A tyrosine near the start of a helix marks this site on the target, a bacterial DUF2383 domain-containing protein. To one side lies a short strand, and to the other a helical surface with hydrophobic residues among charged ones. The binder is a nanobody of 122 residues.

Target sequence: MSSGDQSSGRETTLVDNEVYNLITTISSKLEGLAAYRKYEQDGQANDPIWRELRQQDEQAVRRLMQQLEQFAQQGKLQAR

Starting nanobody: QVQLVESGGGSVQPGGSLRLSCVVSGYTDSINIMGWFRQVPGKGLEWVSGISRREGFAYYADSVKGRFTISQDNAKNTVYLQMNSLKPEDTAMYYCAAIVIRRRRREVVNYWGKGTQVTVSS

Folding the sequences together gives this model.
Amino acid sequence: MSSGDQSSGRETTLVDNEVYNLITTISSKLEGLAAYRKYEQDGQANDPIWRELRQQDEQAVRRLMQQLEQFAQQGKLQAR
Amino acid sequence: QVQLVESGGGSVQPGGSLRLSCVVSGYTDSINIMGWFRQVPGKGLEWVSGISRREGFAYYADSVKGRFTISQDNAKNTVYLQMNSLKPEDTAMYYCAAIVIRRRRREVVNYWGKGTQVTVSS
């Protein structure tokens, strides 16, 4: 009942390292995917490395989003 | 410092469509990810969709992929969830969320709206 160290209302300002690591990893992967999309559009589409990295990181993001869903179900992302 | 107000919920028949809106105010430049969660009575909170603010990448839970579309209009500080082909299992309270990453503090702040109800029933 008492959660005196937590933010009230509609925000959660303190999260454990597991949640921080997951969310920041997702953010970094999304930045990378955006870069690969730009590289492919700049006419680098004939170089297979950007497509290969995109495919690998899309798979990684899918796995990370599955973990995010588990954290949400566990109440780790919920505002009080 | 970030406030979120959802709207657009309501009742529809199966197969119908609704468009949810989330208006964001406050320190919107600090937001890294916007998203939607939903809660069905008797179950835990379920992530539905997210969009990275700067990169514009949209991601979806498997249960809604192909039926729901998240989008953003940064000029209006608004995030949308277009929900098509709605099913009774989509009935839930839908919450908009904003995630701010404070790397110098090693903190994540999850800001949360009050929710808008979506009911899909015959």
């Amino acid at each position: 009942m008492s959660s005196g160290d937590q933010s009230s209302g509609r925000e959660t300002t303190l999260v454990d390292n597991e949640v921080y690591n997951l969310i920041t990893t997702i953010s970094s992967k999304l930045e990378g995917l955006a870069a690969y999309r730009k590289y492919e559009q700049d006419g680098q589409a004939n170089d297979p490395i950007w497509r290969e990295l995109r495919q690998q990181d899309e798979q990684a993001v899918r796995r990370l989003m599955q973990q995010l869903e588990q954290f949400a179900q566990q109440g780790k992302l919920q505002a009080r | 410092q970030v406030q979120l107000v959802e709207s657009g919920g309501g009742s529809v028949q199966p197969g119908g469509s609704l468009r949810l809106s989330c208006v964001v105010s406050g320190y919107t430049d600090s937001i890294n990810i916007m998203g939607w969660f939903r809660q069905v009575p008797g179950k835990g909170l379920e992530w539905v969709s997210g969009i990275s603010r700067r990169e514009g990448f949209a991601y979806y839970a498997d249960s809604v992929k192909g039926r729901f579309t998240i989008s953003q209009d940064n000029a209006k500080n608004t995030v949308y969830l277009q929900m098509n082909s709605l099913k009774p299992e989509d009935t839930a309270m839908y919450y908009c969320a904003a995630i701010v990453i404070r790397r110098r503090r090693r903190e994540v702040v999850n800001y949360w709206g009050k929710g808008t109800q979506v009911t899909v029933s015959s």

All structures here are modelled, and every effect on binding comes from a calculation rather than an experiment. Numbering runs sequentially along each chain and follows no antibody scheme.

That tyrosine, Y20, meets the nanobody's third binding loop, CDR3, which also covers target I23 and T24 and pairs with the strand. CDR2 lies over target L30, while framework residues F37 and W47 rest on target L77 and M65, respectively. Each variant is made from the working design, the best so far, and compared with it.

## Variant 1: A58T and E107S

Binder A58, in CDR2, has no steady target contact, and E107, in CDR3, grazes target T13, L14 and Y20. With A58T and E107S, predicted binding is stronger, and both edits are carried forward.

T58 still makes no steady contact, and S107 adds only a light touch on target V15. Elsewhere, binder W47 gains target E69, while like-charge pairings with target E69 and R62 disappear, as does a salt bridge to R62. The framework may sit more comfortably, though neither edit can be credited alone.

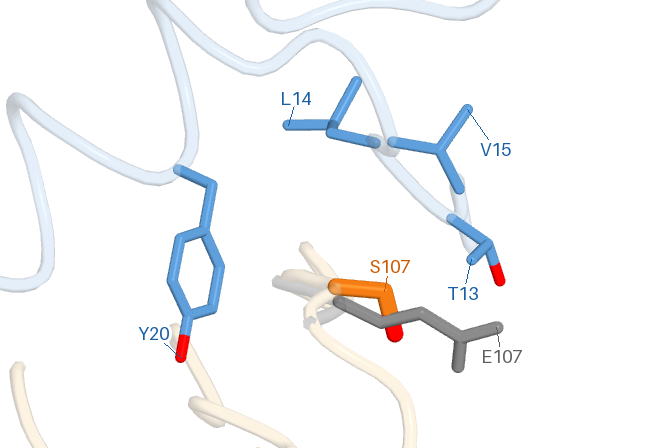
E107S beside target T13, L14, V15 and Y20, with the old side chain gray, the new one orange and target residues blue. Each close-up shows one of several predicted models, with close polar atoms joined by dashes; the discussion ignores those that don't recur across predictions.

## Variant 2: R106Y and N110D

Binder R106 lies against target Y20 and hydrogen-bonds to N17 and N21. Binder N110 bonds to the target backbone at T12 and L77. The calculation strongly disfavors R106Y with N110D.

No reliable complex emerges, so there are no new contacts to explain the loss.

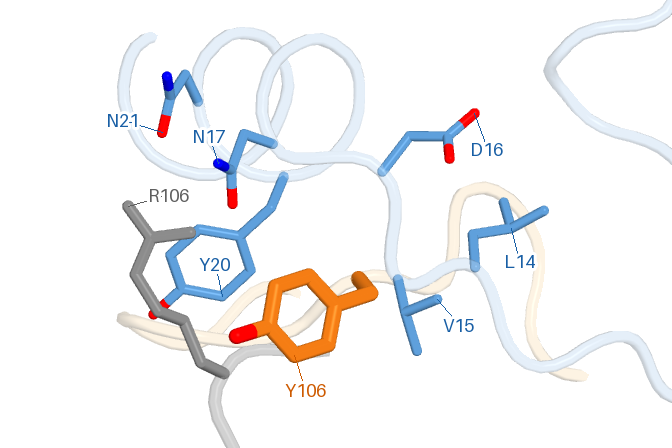
R106Y overlaid on the earlier pose, near target N17, Y20 and N21.

## Variant 3: I99V and I101K

These edits replace two CDR3 isoleucines that rest on target I23, with I101 also reaching T24. Predicted binding is much weaker.

The nanobody cannot be placed with confidence. Plausibly, lysine brings an unpaired charge to a hydrophobic patch while the shorter valine covers less of it.

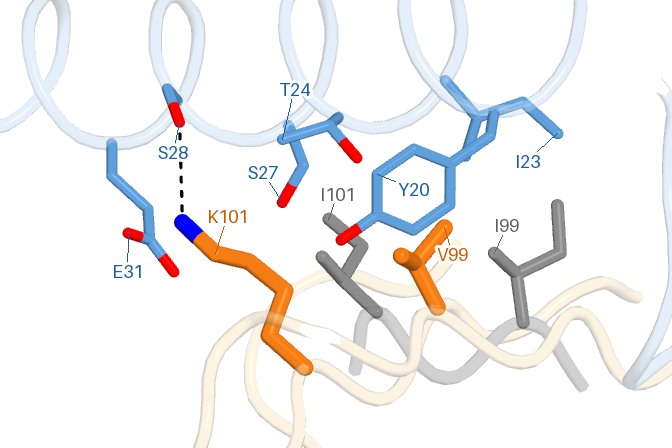
I101K and I99V with target Y20, I23, T24 and S27.

## Variant 4: F57W and V108H

Binder F57 spans target L30, L33, A34 and R37. Binder V108 sits among target L14, Y20 and I23, pairing its backbone with L14. Enlarging both residues has a strongly negative predicted effect.

The binding geometry is left uncertain. Histidine may be too bulky or polar for valine's niche, and tryptophan may also fit poorly.

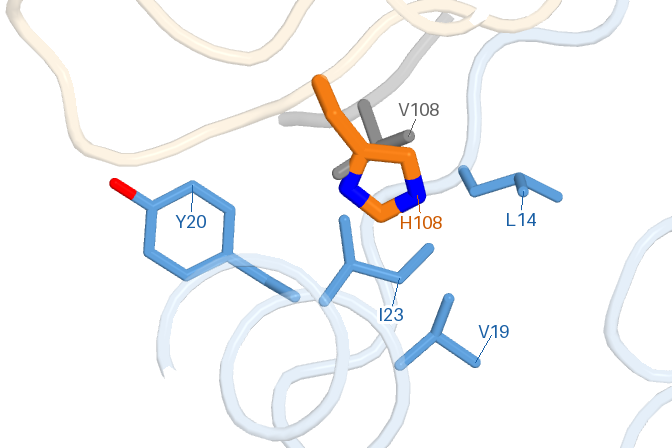
V108H superimposed on the earlier pose, among target L14, V19, Y20 and I23.

## Variant 5: I33L and N110S

Binder I33, in CDR1, only brushes target I26, while N110 holds the target backbone at T12 and L77. The calculation favors I33L with N110S, and this becomes the working design.

S110 preserves those hydrogen bonds, binder L33 lightly touches target I23, I26 and L30, and binder W112 settles against target L77 and Q78. The smaller serine may make room for that packing, although leucine could contribute too.

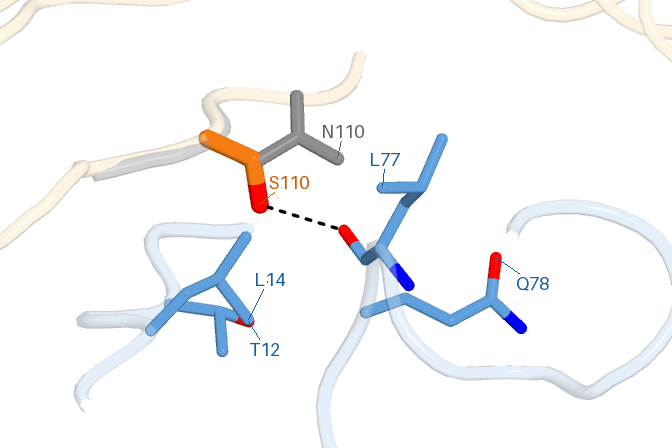
N110S with target T12, L14, L77 and Q78.

## Variant 6: F57Y, Y59L and V108A

Binder F57 and Y59 share target L30, and Y59 also covers V61 and M65. Binder V108 contacts target L14, Y20 and I23. The three edits leave predicted binding about the same, and none is kept.

Y57 gains a hydrogen bond to target E58, but both edited CDR2 residues leave L30. A108 retains only target L14, including the backbone bond. The new polar contact may offset the lost packing.

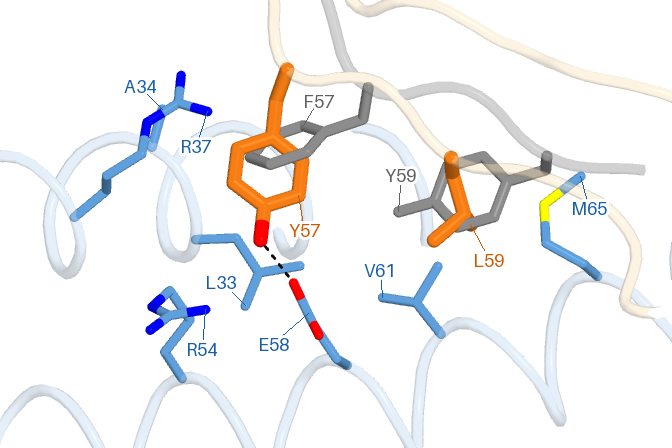
F57Y and Y59L with target L33, A34, R37, E58, V61 and M65.

## Variant 7: R103Y, R106W and V108I

In CDR3, R103 skims target Y20, T24, S27 and S28, R106 bonds to N17 and N21, and V108 lies against L14, Y20 and I23. The predicted effect of replacing all three is negative.

Y103 meets target T24 and I108 keeps valine's partners. W106 stays on target Y20 without arginine's hydrogen bonds, and binder L45 loses its backbone bond to target Q73. The added bulk apparently fails to repay these losses, even with a new salt bridge from binder R54 to target E31.

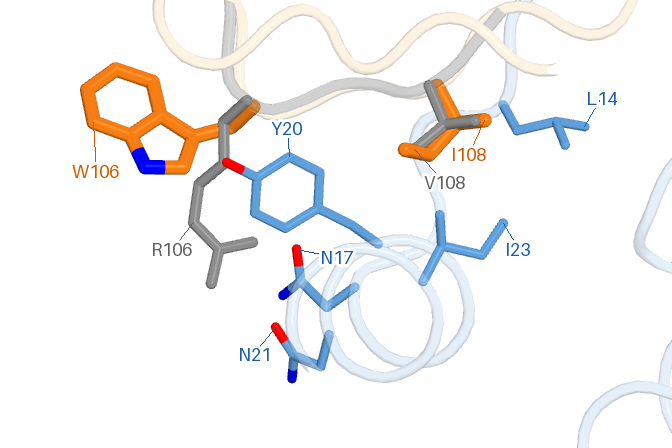
V108I and R106W with target L14, N17, Y20, N21 and I23.

## Variant 8: E55Q and R106S

E55Q neutralizes a CDR2 residue lying on target L30, E31 and A34, and R106S shortens the side chain that reaches N17, Y20 and N21. This pair is heavily disfavored by the calculation.

Q55 loses target E31, and S106 retains only a glancing contact with Y20. Stripping away arginine's packing and hydrogen bonds with nothing in return is a likely cost.

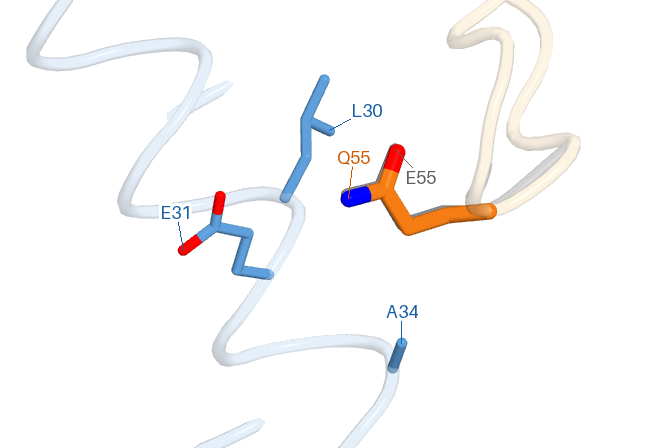
E55Q beside target L30, E31 and A34.

## Variant 9: I101L and V108L

Leucine replaces both binder I101, which covers target I23 and T24, and V108, which covers L14, Y20 and I23. Predicted binding weakens.

L101 trades target T24 for Y20, while L108 trades Y20 for V19. Both positions remain hydrophobic, which suggests that side-chain shape matters here too.

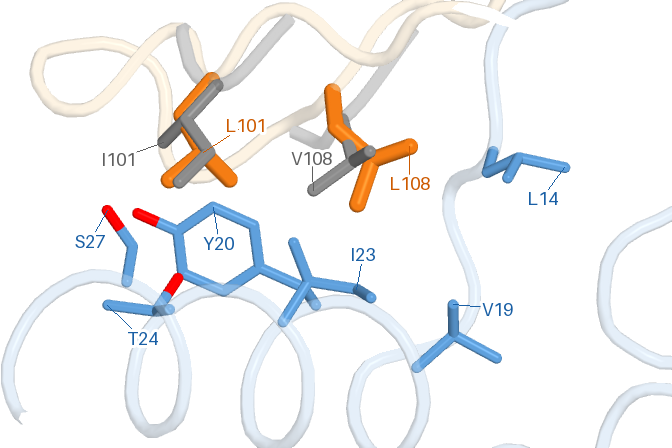
V108L and I101L with target L14, V19, Y20, I23 and T24.

## Variant 10: L33K, Y59E and S110N

Binder L33 lightly touches target I23, I26 and L30, Y59 rests on L30, V61 and M65, and S110 bonds to the backbone of T12 and L77. Together the edits make predicted binding far weaker.

The model finds no dependable arrangement. Asparagine was accommodated at position 110 earlier, so suspicion falls on the new charges facing hydrophobic surface.

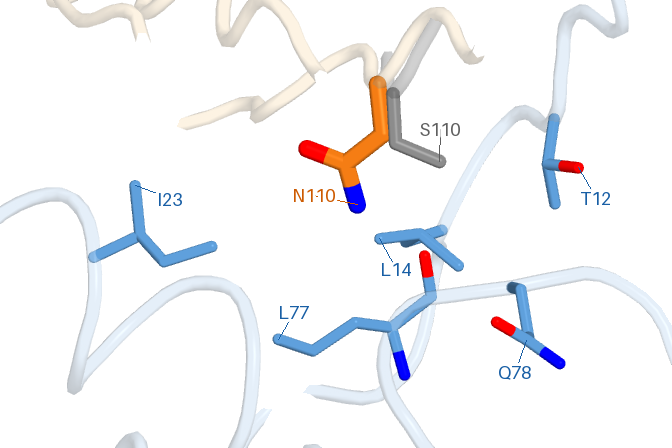
S110N laid onto the earlier pose, near target T12, L14, L77 and Q78.

## Variant 11: L33T and Y59F

L33T shortens the binder residue bordering target I23, I26 and L30, and Y59F removes the hydroxyl from the ring on L30, V61 and M65. The predicted effect is roughly neutral, so the working design stands.

T33 has no steady contact, whereas F59 keeps all of tyrosine's partners. The ring therefore seems to supply the packing at position 59.

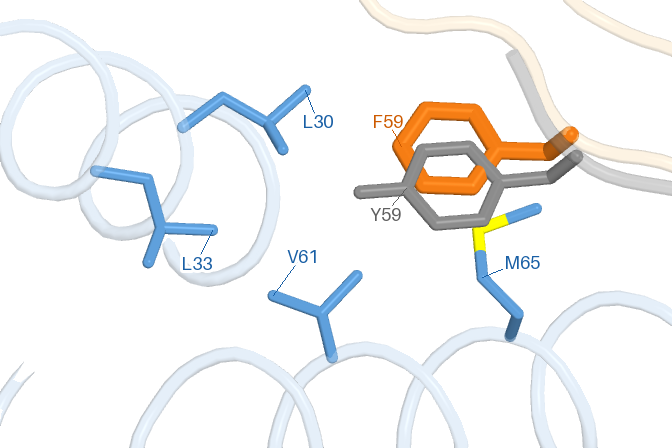
Y59F against target L30, L33, V61 and M65.

## Variant 12: L33I and T58A

Both edits restore starting residues. Binder L33 has only faint contacts with target I23, I26 and L30, and T58 has none that persist. The calculation disfavors the reversal by a wide margin.

Neither restored residue steadily touches the target, yet binder W47 loses target E69, and binder E55 leaves L30 and approaches the like charge of E31. Direct contacts do not explain so large a change, and an indirect effect on loop position is possible.

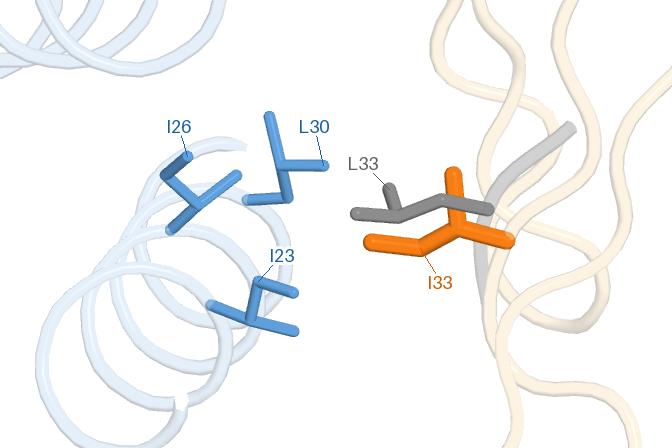
Binder L33I near target I23, I26 and L30.

## Variant 13: F57Q, I101T and R106I

Binder F57 covers the patch around target L30 and A34, I101 sits on I23 and T24, and R106 engages N17, Y20 and N21. With these edits, predicted binding is much weaker.

No trustworthy pose results. Making two hydrophobic contacts more polar may loosen CDR2 and CDR3 at once, but the share of each edit is unknown.

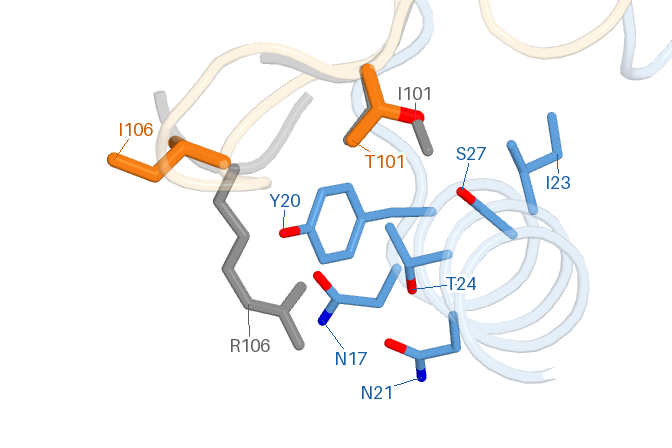
R106I and I101T overlaid on the earlier pose, with target N17, Y20, N21, I23 and T24.

## Variant 14: N32Q, Y59E and Y111F

Binder N32 grazes target S27, Y59 lies across L30, V61 and M65, and Y111 touches E11. The combined predicted effect is negative.

Q32 and F111 keep the same partners. E59 forms a salt bridge with target R62 but gives up L30 and V61, and binder F57 loses target A34. The charge pair seems a poor exchange for hydrophobic cover. Still, Y59E permits a defined pose here, hinting that L33K contributed to the result in variant 10.

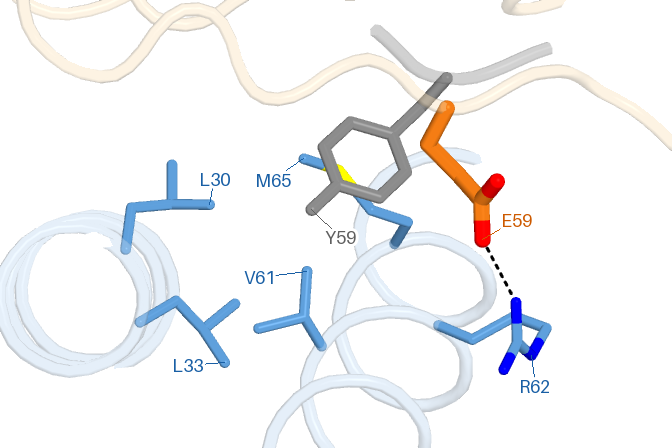
Y59E with target L30, V61, R62 and M65.

## Variant 15: R106F and V108M

Binder R106 and V108 both touch target Y20, the former bonding to N17 and N21 and the latter to the L14 backbone. Their replacement is strongly disfavored by the calculation.

F106 keeps only target Y20. M108 contacts V15 and I23 but loses Y20 and its backbone bond. Binder I101 also leaves target I23, and S110 loses its bond to L77, so the longer methionine may be displacing the loop.

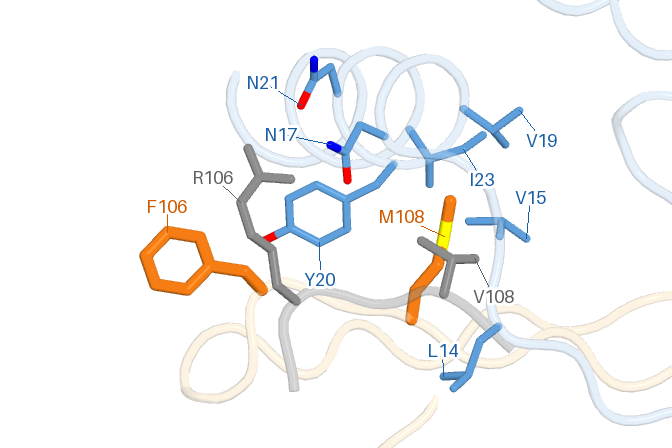
V108M and R106F with target L14, V15, N17, Y20, N21 and I23.

## Variant 16: N32E, F57W and S107G

Binder N32 brushes target S27, F57 spans L30, L33, A34 and R37, and S107 skims T13 through V15 and Y20. The predicted effect of these edits is large and negative.

E32 gains a hydrogen bond to target S27, but W57 touches only L30 and V61. Binder E55 loses target A34, Y59 loses L30, and L45 loses its bond to Q73. Tryptophan, also present in variant 4, may crowd its neighbors, while glycine may loosen CDR3.

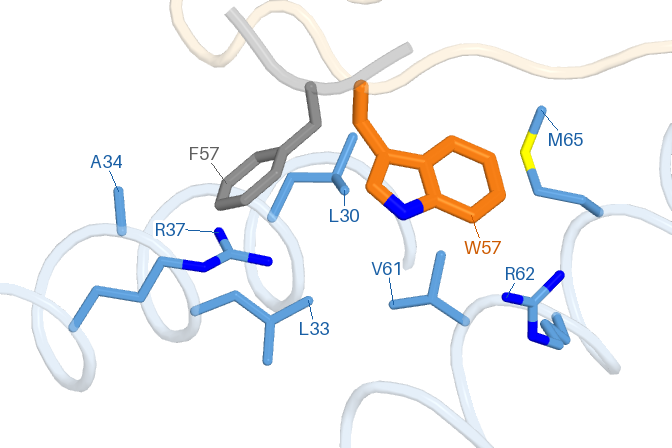
F57W with target L30, L33, A34, R37 and V61.

## Variant 17: R106P, V109L and S110I

Binder R106 engages target N17, Y20 and N21, V109 touches E11, and S110 bonds to the backbone of T12 and L77. Predicted binding is stronger with these edits, and all three enter the working design.

P106 rests on target Y20, L109 on T12 and L14, and I110 on V15 and L77. The strand pairing shifts by one residue: binder V108 now bonds to target V15, and I110 to T13. This register, with its added hydrophobic packing, may more than repay the lost hydrogen bonds, and proline may steady the loop. No single edit is isolated.

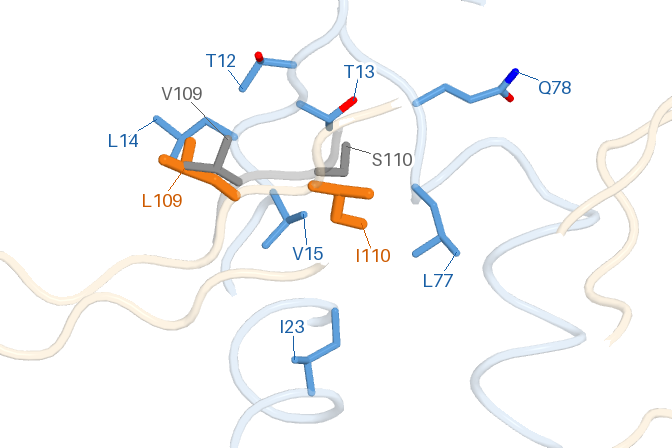
S110I and V109L with target T12, T13, L14, V15 and L77.

## The resulting design

Variant 17 is the best overall. It carries I33L, A58T, R106P, E107S, V109L and N110I relative to the start, and has a confidently modelled interface with far stronger predicted binding.

Final sequence: QVQLVESGGGSVQPGGSLRLSCVVSGYTDSINLMGWFRQVPGKGLEWVSGISRREGFTYYADSVKGRFTISQDNAKNTVYLQMNSLKPEDTAMYYCAAIVIRRRRPSVLIYWGKGTQVTVSS

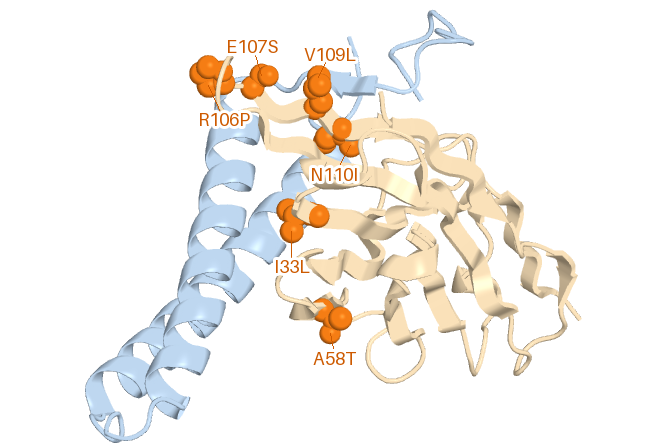
The final complex, with the target pale blue, the binder pale orange and side chains that differ from the start as orange spheres.

The predictions favor a CDR3 that pairs its backbone with target T13 and V15 and covers the surroundings with nonpolar side chains. Binder I99 and I101 sit on target I23, and compact V108 fits beside Y20. P106, L109 and I110 are favored as a set; every other variant replacing R106 is disfavored, though always alongside other edits.

In CDR2, the calculation favors phenylalanine-sized rings at binder positions 57 and 59, covering the surface around target L30, A34, V61 and M65, although leucine at 59 is tolerated in one combination. Binder L33 and T58 are worth retaining together despite their scant contacts. Framework residues F37, L45, W47 and W112 complete the modelled interface with hydrophobic packing that includes target M65, A72 and L77.

The predictions argue against charges facing the hydrophobic patches at binder positions 33, 59 and 101, tryptophan at 57, and side chains larger than valine at 108. These warnings are inferred from combined edits, but together they suggest that this target favors closely fitted nonpolar side chains supported by backbone hydrogen bonds.